# Side-chain preferences of a nanobody against an enterococcal DUF4649 protein

The target is a DUF4649 domain-containing protein from Enterococcus, possibly represented here by a single domain.

Target sequence: MLEIHYLKNGSKEIATVESPERFLASQYLEVPPFEDHYPVEEVFLDGKRITLRDRTISGLFNYLNTK

Starting nanobody (VHH): QVQLVESGGGLVQAGGSLRLSCAASGYTSSIIIMGWFRQAPGKEREGVAAMALAIDLPLYADSVKGRFTISRDKGKNTVYLQMDSLKPEDTATYYCAALTPGSDYRTDRQWGQGTQVTVSS

Folding the sequences together gives this model.
């Protein structure tokens, strides 16, 4: 379970995605709920905090795509 | 370093079915997602379906959900797109694409030459 805390036009939002693989596939297909540039405040994978170097949705994609 | 070959396109009447194939070759052990995109004349290329290979997870665009099925042959880097209940709106060139680790999906996406699907009314 991927839990994403992000900003949409300055408003704080929280989304859950069933798995990292679903997040990668949805962004890859370019039918995502998330714009690449949205700032990411925090991310949890199965309850564990992930530290991002690039704190955006695209940074999250690249993090998960390089593990 | 990955080569993609699409096949299976053709002319079909509305309500008909087609099955597309995409075979990947070359440096294929690193592919994590294979997907299908399409482009109709005068429109931008759009995503259709994708498969996260490690967990066999399919994902579909809303416009094809329930009509198209992506599947793959385990042990091969080949994915299939079964297209049922085809509509004239599905007419497009269909392209296969693959995602490898570390690639930027917006700039590094490699496309095949495409296969034409034409649905007549």
């Amino acid at each position: 379970m991927l839990e994403i805390h992000y900003l949409k036009n300055g408003s704080k939002e929280i989304a859950t995605v069933e798995s990292p693989e679903r997040f990668l596939a949805s962004q890859y297909l370019e039918v995502p709920p998330f714009e690449d540039h949205y700032p990411v405040e925090e991310v949890f994978l199965d309850g564990k905090r992930i530290t991002l170097r690039d704190r955006t949705i695209s940074g999250l994609f690249n993090y998960l795509n390089t593990k | 370093q990955v080569q993609l070959v699409e096949s299976g396109g053709g002319l079909v009447q509305a309500g008909g079915s087609l099955r597309l194939s995409c075979a990947a070759s070359g440096y294929t052990s690193s592919i994590i997602i294979m997907g299908w995109f399409r482009q109709a004349p005068g429109k931008e290329r759009e995503g259709v379906a994708a498969m996260a290979l490690a967990i066999d997870l399919p994902l579909y665009a809303d416009s094809v959900k329930g009509r198209f099925t992506i599947s793959r042959d385990k042990g091969k880097n080949t994915v299939y797109l079964q297209m049922d209940s085809l509509k004239p709106e599905d007419t497009a060139t269909y392209y296969c694409a693959a995602l490898t680790p570390g690639s930027d999906y917006r700039t590094d996406r490699q496309w095949g030459q495409g296969t034409q699907v034409t649905v007549s009314s």

The site comprises a helical stretch of the target from Glu21 to Leu29, a second from Ser58 to Asn65, and neighbouring loops. Numbering runs sequentially along each chain, without an antibody scheme. All structures and binding effects are computed rather than measured, and may be mistaken. Each round alters the template, the best design so far, and is compared with it.

## The binder's loops and the two helical stretches

The first round concerns A52L+P101S, which is predicted to hurt binding. In the template, the binder's Ala52 (CDR2) rests against target Glu21, and Pro101 (CDR3) grazes target Asn65. The variant has no reliable pose, so neither change can be singled out.

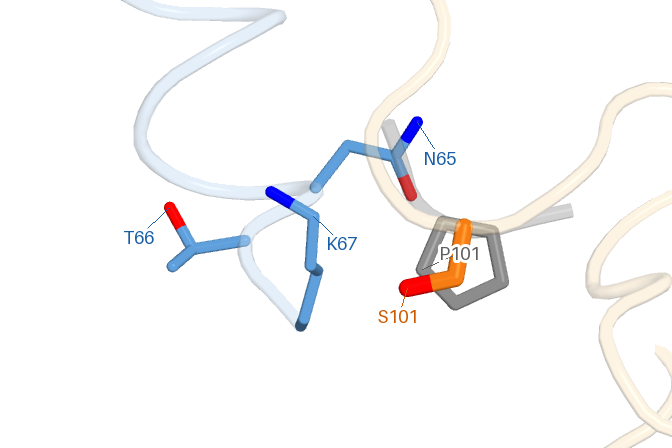
P101S near target Asn65, Thr66 and Lys67, with the old side chain gray, the new one orange and target residues blue. Dashes in these pictures mark polar contacts in a single prediction; only those that persist from model to model count as bonds in the text.

The I32L+A98T+L99M variant is predicted to bind about as well as the template. In CDR3, Met99 takes over from Leu99 against target Tyr28, Phe61 and Asn65, and Thr98 retains a backbone hydrogen bond to Tyr28. Leu32 in CDR1 remains peripheral. Although the binder's Thr100 loses its bond to Asn65, preserved hydrophobic packing may explain the tie. The template stays.

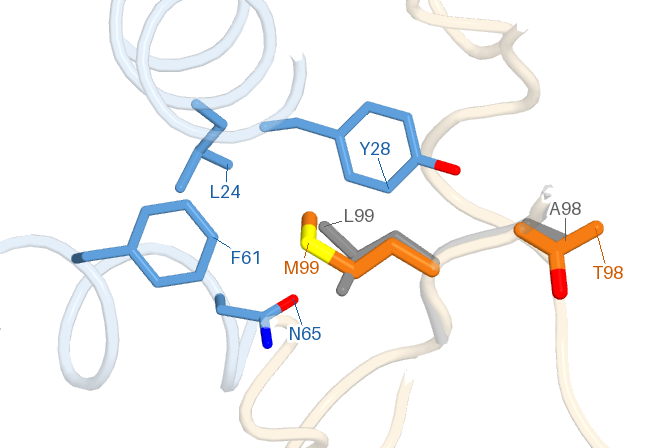
L99M and A98T with target Leu24, Tyr28, Phe61 and Asn65.

Following I33Y+I55E+P101Q, predicted affinity decreases, and no dependable pose emerges. The binder's Ile33 originally lies against target Leu24, Ala25 and Tyr28, where tyrosine may be too bulky. Ile55 lies against target Glu21, which could repel a glutamate. These possibilities cannot be separated from each other or from the effect of Gln101.

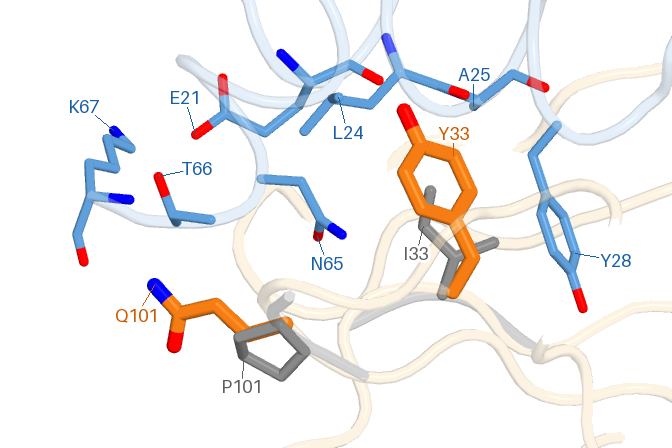
I33Y and P101Q laid onto the template's pose, near target Leu24, Ala25, Tyr28 and Asn65.

Against the template, I32N+P101N likely wins on predicted binding, by a large margin. Both original side chains only skim the target. Asn32 now hydrogen-bonds to target Asn65, while Asn101 settles against Thr66 and Lys67 and bonds to the Lys67 backbone. Amides can both donate and accept hydrogen bonds, which plausibly suits this polar chain end. The credit belongs to the pair, and the variant becomes the template.

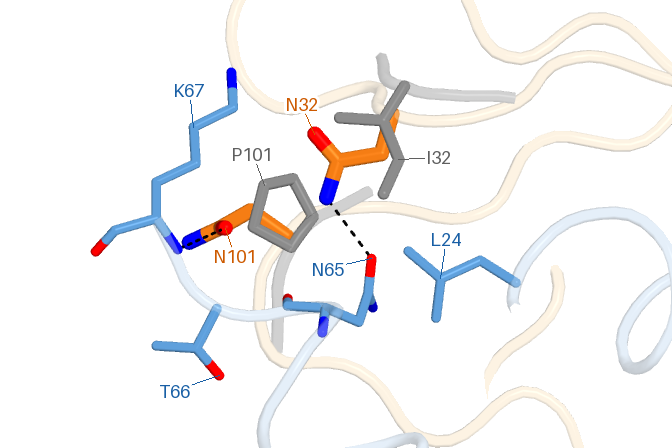
P101N and I32N with target Leu24, Asn65, Thr66 and Lys67.

With I33Y+I55Y+G102H, binding is expected to fall far below the template's, and the complex cannot be placed reliably. Bulky rings replace Ile33, beside target Leu24 and Tyr28, and Ile55, beside Glu21. A third replaces Gly102, whose backbone bonds to that of target Asn65. Crowding is plausible at any of these positions; Tyr33 recurs in a losing variant, but again with other changes.

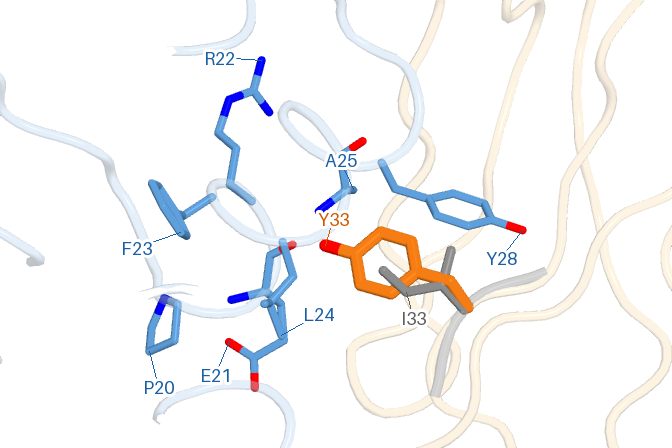
I33Y laid onto the template's pose, near target Glu21, Leu24, Ala25 and Tyr28.

## Around target Tyr28 and its flanks

The next change, Y105E, is predicted to hurt binding. The ring of CDR3 Tyr105 nestles among target Gln27, Tyr28, Asp36 and Phe61, and the residue hydrogen-bonds to Asp36. Glutamate makes only fleeting contact with Tyr28 and Phe61. It probably suffers both from lost aromatic surface and from bringing negative charge near target Glu30 and Asp36.

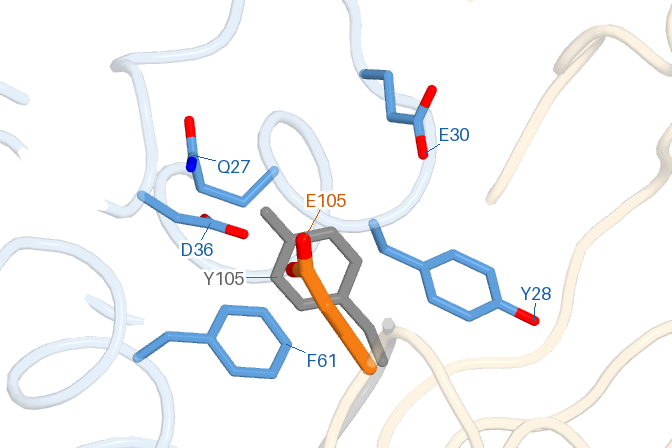
Y105E with target Gln27, Tyr28, Glu30, Asp36 and Phe61.

The S29T variant binds about as well as the template in the prediction. Ser29 in CDR1 only brushes target Lys67, and threonine has no persistent partner, so the added methyl group seems immaterial. A new contact between the binder's Asp104 and target Asn62 brings no evident benefit, and the change is not kept.

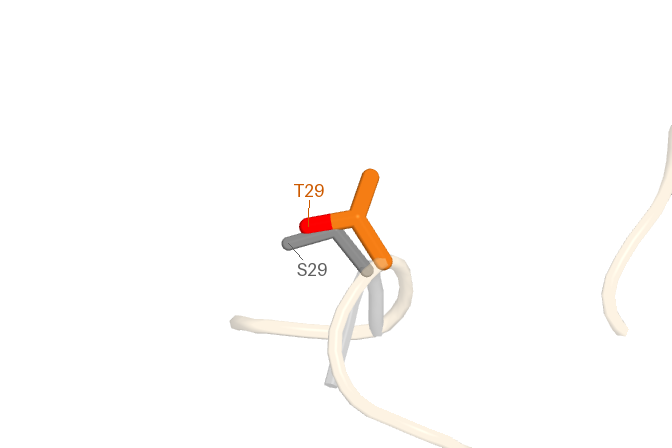
S29T, with no target residue close enough to be drawn.

After A52M+N101P+S103A, computed affinity drops sharply. Met52 reaches beyond target Glu21 to Leu24 and Ala25, and Ala103 preserves the backbone bond to Asn65. Restoring Pro101, however, removes the contacts with target Thr66 and Lys67, including the hydrogen bond. That loss is a plausible cause, though not an isolated one: the binder's Ile33 also parts from Leu24, and Leu99 from Asn65.

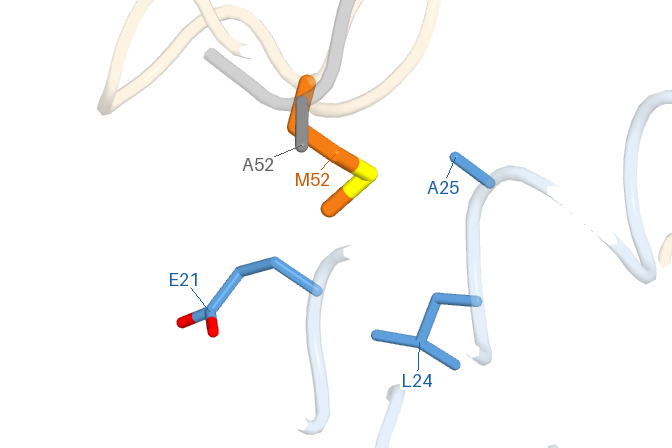
A52M with target Glu21, Leu24 and Ala25.

Set against the template, L99V likely loses heavily on predicted binding. The binder's Leu99 spans target Tyr28, Phe61 and Asn65, linking both helical stretches, whereas the valine variant yields no trustworthy pose. Since methionine was accommodated earlier, the shorter, β-branched valine probably lacks the necessary reach.

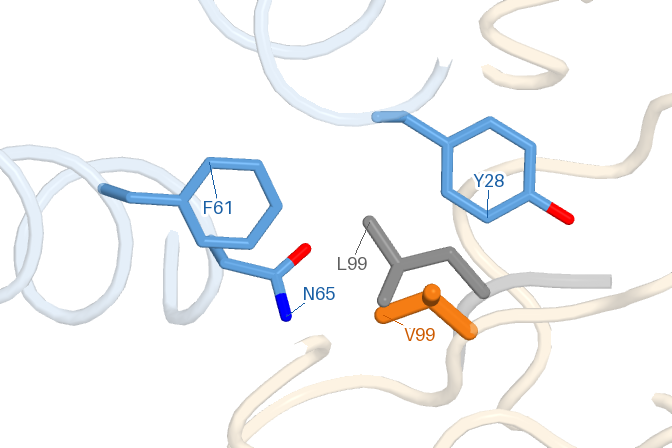
L99V with target Tyr28, Phe61 and Asn65.

With L59I, binding is expected to stay level with the template. Leu59 in CDR2 covers target Ala25, Ser26 and Leu29; isoleucine keeps Ala25 and Leu29 but exchanges Ser26 for Arg22. This patch apparently accepts either arrangement of a similarly sized hydrophobic side chain. Leucine is retained.

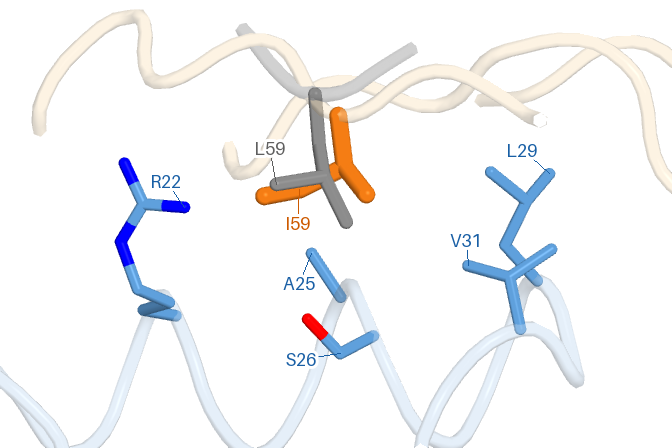
L59I with target Arg22, Ala25, Ser26, Leu29 and Val31.

Consider next Y105W, which is predicted to weaken binding. Tryptophan still meets target Tyr28 and Phe61 and adds Glu30, but gives up Gln27 and Asp36. The binder's Arg109 also loses its hydrogen bond to the Tyr28 backbone. Taken with Y105E, this suggests that tyrosine's size and hydroxyl matter here, beyond aromatic character alone.

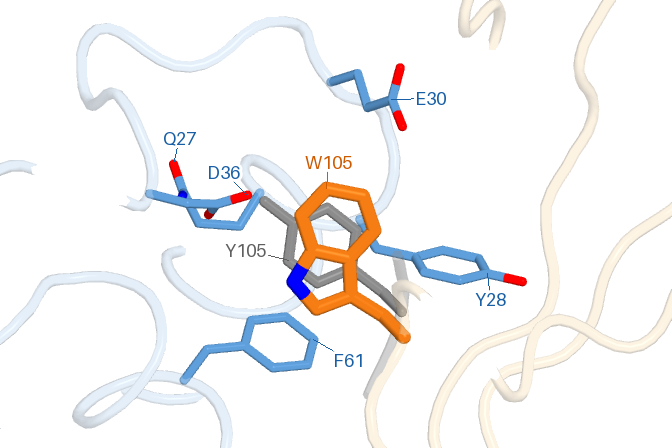
Y105W with target Gln27, Tyr28, Glu30, Asp36 and Phe61.

## The edges near target Glu21 and Asn62

The A52D variant is predicted to bind far worse than the template. Like alanine, the binder's Asp52 sits against target Glu21, so the partner is unchanged but acid now faces acid. Repulsion, together with the cost of partly burying a charge, is the likely explanation. A new backbone bond from the binder's Ala97 to target Tyr28 does not compensate.

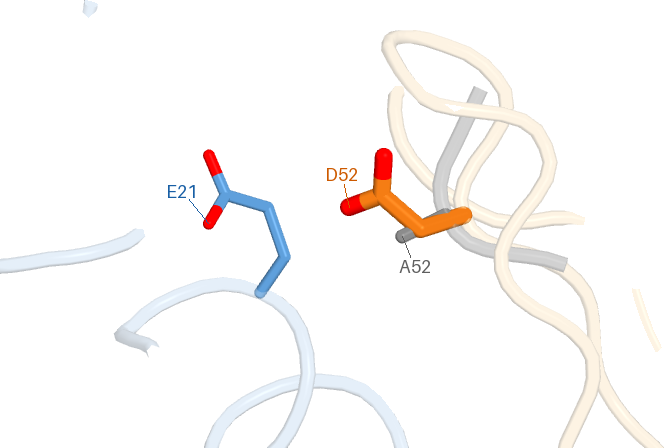
A52D beside target Glu21.

Following A52Y+P58T+T100L, predicted affinity increases. Tyr52 extends the contact with target Glu21 to Leu24, without adding charge. The binder's position 58 stays clear of the target, and Leu100 keeps the backbone bond to Asn65. Its Asp104 gains a hydrogen bond to target Asn62, while Leu59 leaves Leu29. Broader packing at position 52 may contribute, but Met52 also reached Leu24 in a losing variant, and no change is isolated. All three enter the template.

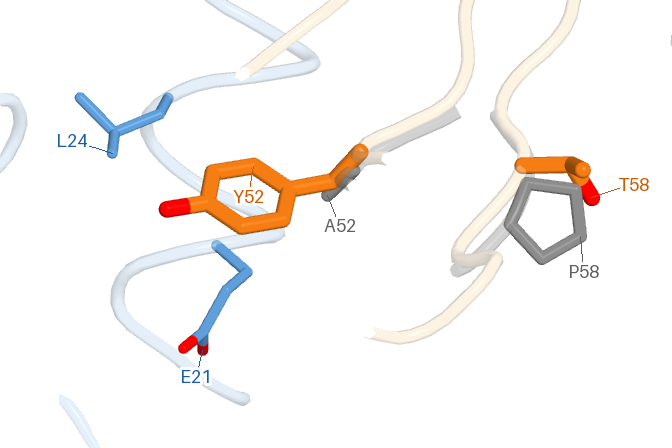
A52Y and P58T with target Glu21 and Leu24.

Against this template, D104R likely wins on predicted binding. Asp104 in CDR3 hydrogen-bonds to target Asn62; arginine keeps that bond, lies along Asn62 and forms a salt bridge with target Asp54. Its length and positive charge appear to suit this acidic edge. The binder's Asn32 and Gly102 also gain hydrogen bonds, to target Asn65 and Asn62 respectively. Tyr105 loses its bond to Asp36, which is therefore apparently dispensable here. Arg104 is carried forward.

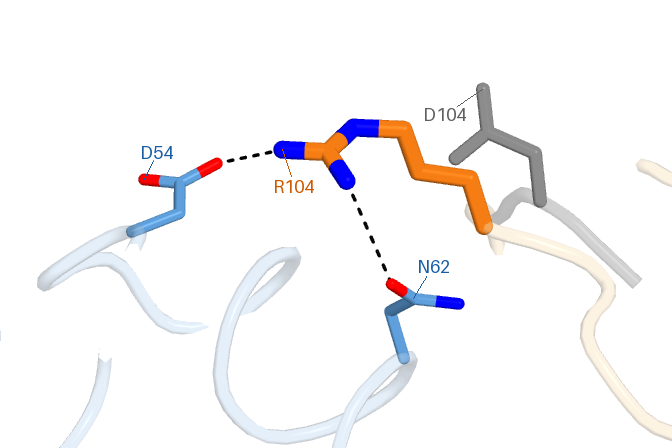
D104R with target Asp54 and Asn62.

## The centre of the interface

Once L99V is made in the updated template, binding is expected to decrease steeply. This time a pose is available: the binder's Val99 touches target Tyr28 but no longer Phe61 or Asn65. Its Ile33 also loses target Ala25, and framework Phe37 loses Leu29. This supports the inference that valine is too short, and that added contacts at the edges cannot make up for it.

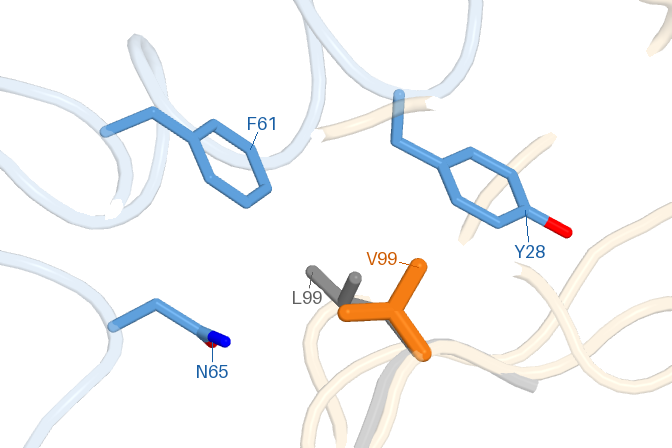
L99V in the updated template, with target Tyr28, Phe61 and Asn65.

Turning to G35L, the prediction is that it badly hurts binding. Gly35 in CDR1 sits just at the edge of contact with target Tyr28, and the leucine variant has no credible pose. The absence of a side chain probably leaves room for the target's ring, although leucine might instead disturb the nanobody's own packing.

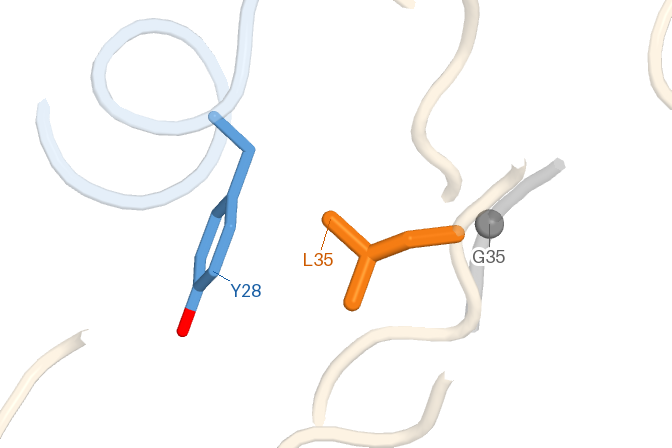
G35L beside target Tyr28.

## What the target asks of a binder

The best design overall carries I32N+A52Y+P58T+T100L+N-terminally unchanged framework residues alongside P101N+D104R. It is predicted to bind far better than the starting nanobody, with a confidently modelled interface.

Final sequence: QVQLVESGGGLVQAGGSLRLSCAASGYTSSINIMGWFRQAPGKEREGVAAMYLAIDLTLYADSVKGRFTISRDKGKNTVYLQMDSLKPEDTATYYCAALLNGSRYRTDRQWGQGTQVTVSS

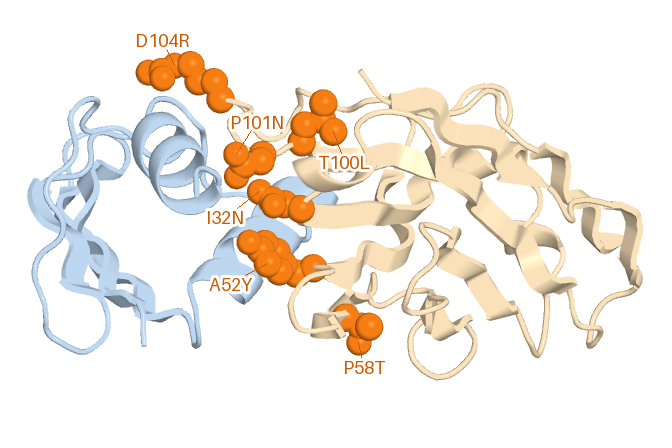
The final complex, with the target pale blue, the binder pale orange and side chains that differ from the start as orange spheres.

The predictions favor a hydrophobic centre built around target Tyr28. Binder position 99 needs leucine, or perhaps methionine, to reach Phe61 as well. The binder's Ile33, Phe37 and Ala50, with leucine or isoleucine at 59, cover the adjoining Leu24–Leu29 surface. Tyrosine is preferred at 105, although in the final model it lies against target Ser58, and the binder's Arg106 meets Phe61 instead.

Around this centre, the predictions favor polar and charge complementarity. Asparagines at binder positions 32 and 101, tested as a pair, engage target Asn65 and Lys67, while the CDR3 backbone bonds to Tyr28, Asn62 and Asn65. Arg104 pairs with target Asp54, and the original Arg106 and Arg109 serve Glu30 and Asp36. Facing target Glu21, position 52 accommodates uncharged alanine or tyrosine.

The predictions argue against acids at binder positions 52 and 105, tryptophan at 105, valine at 99 and leucine in place of Gly35. Tyrosine at 33 is also suspect, though it is tested only in combination.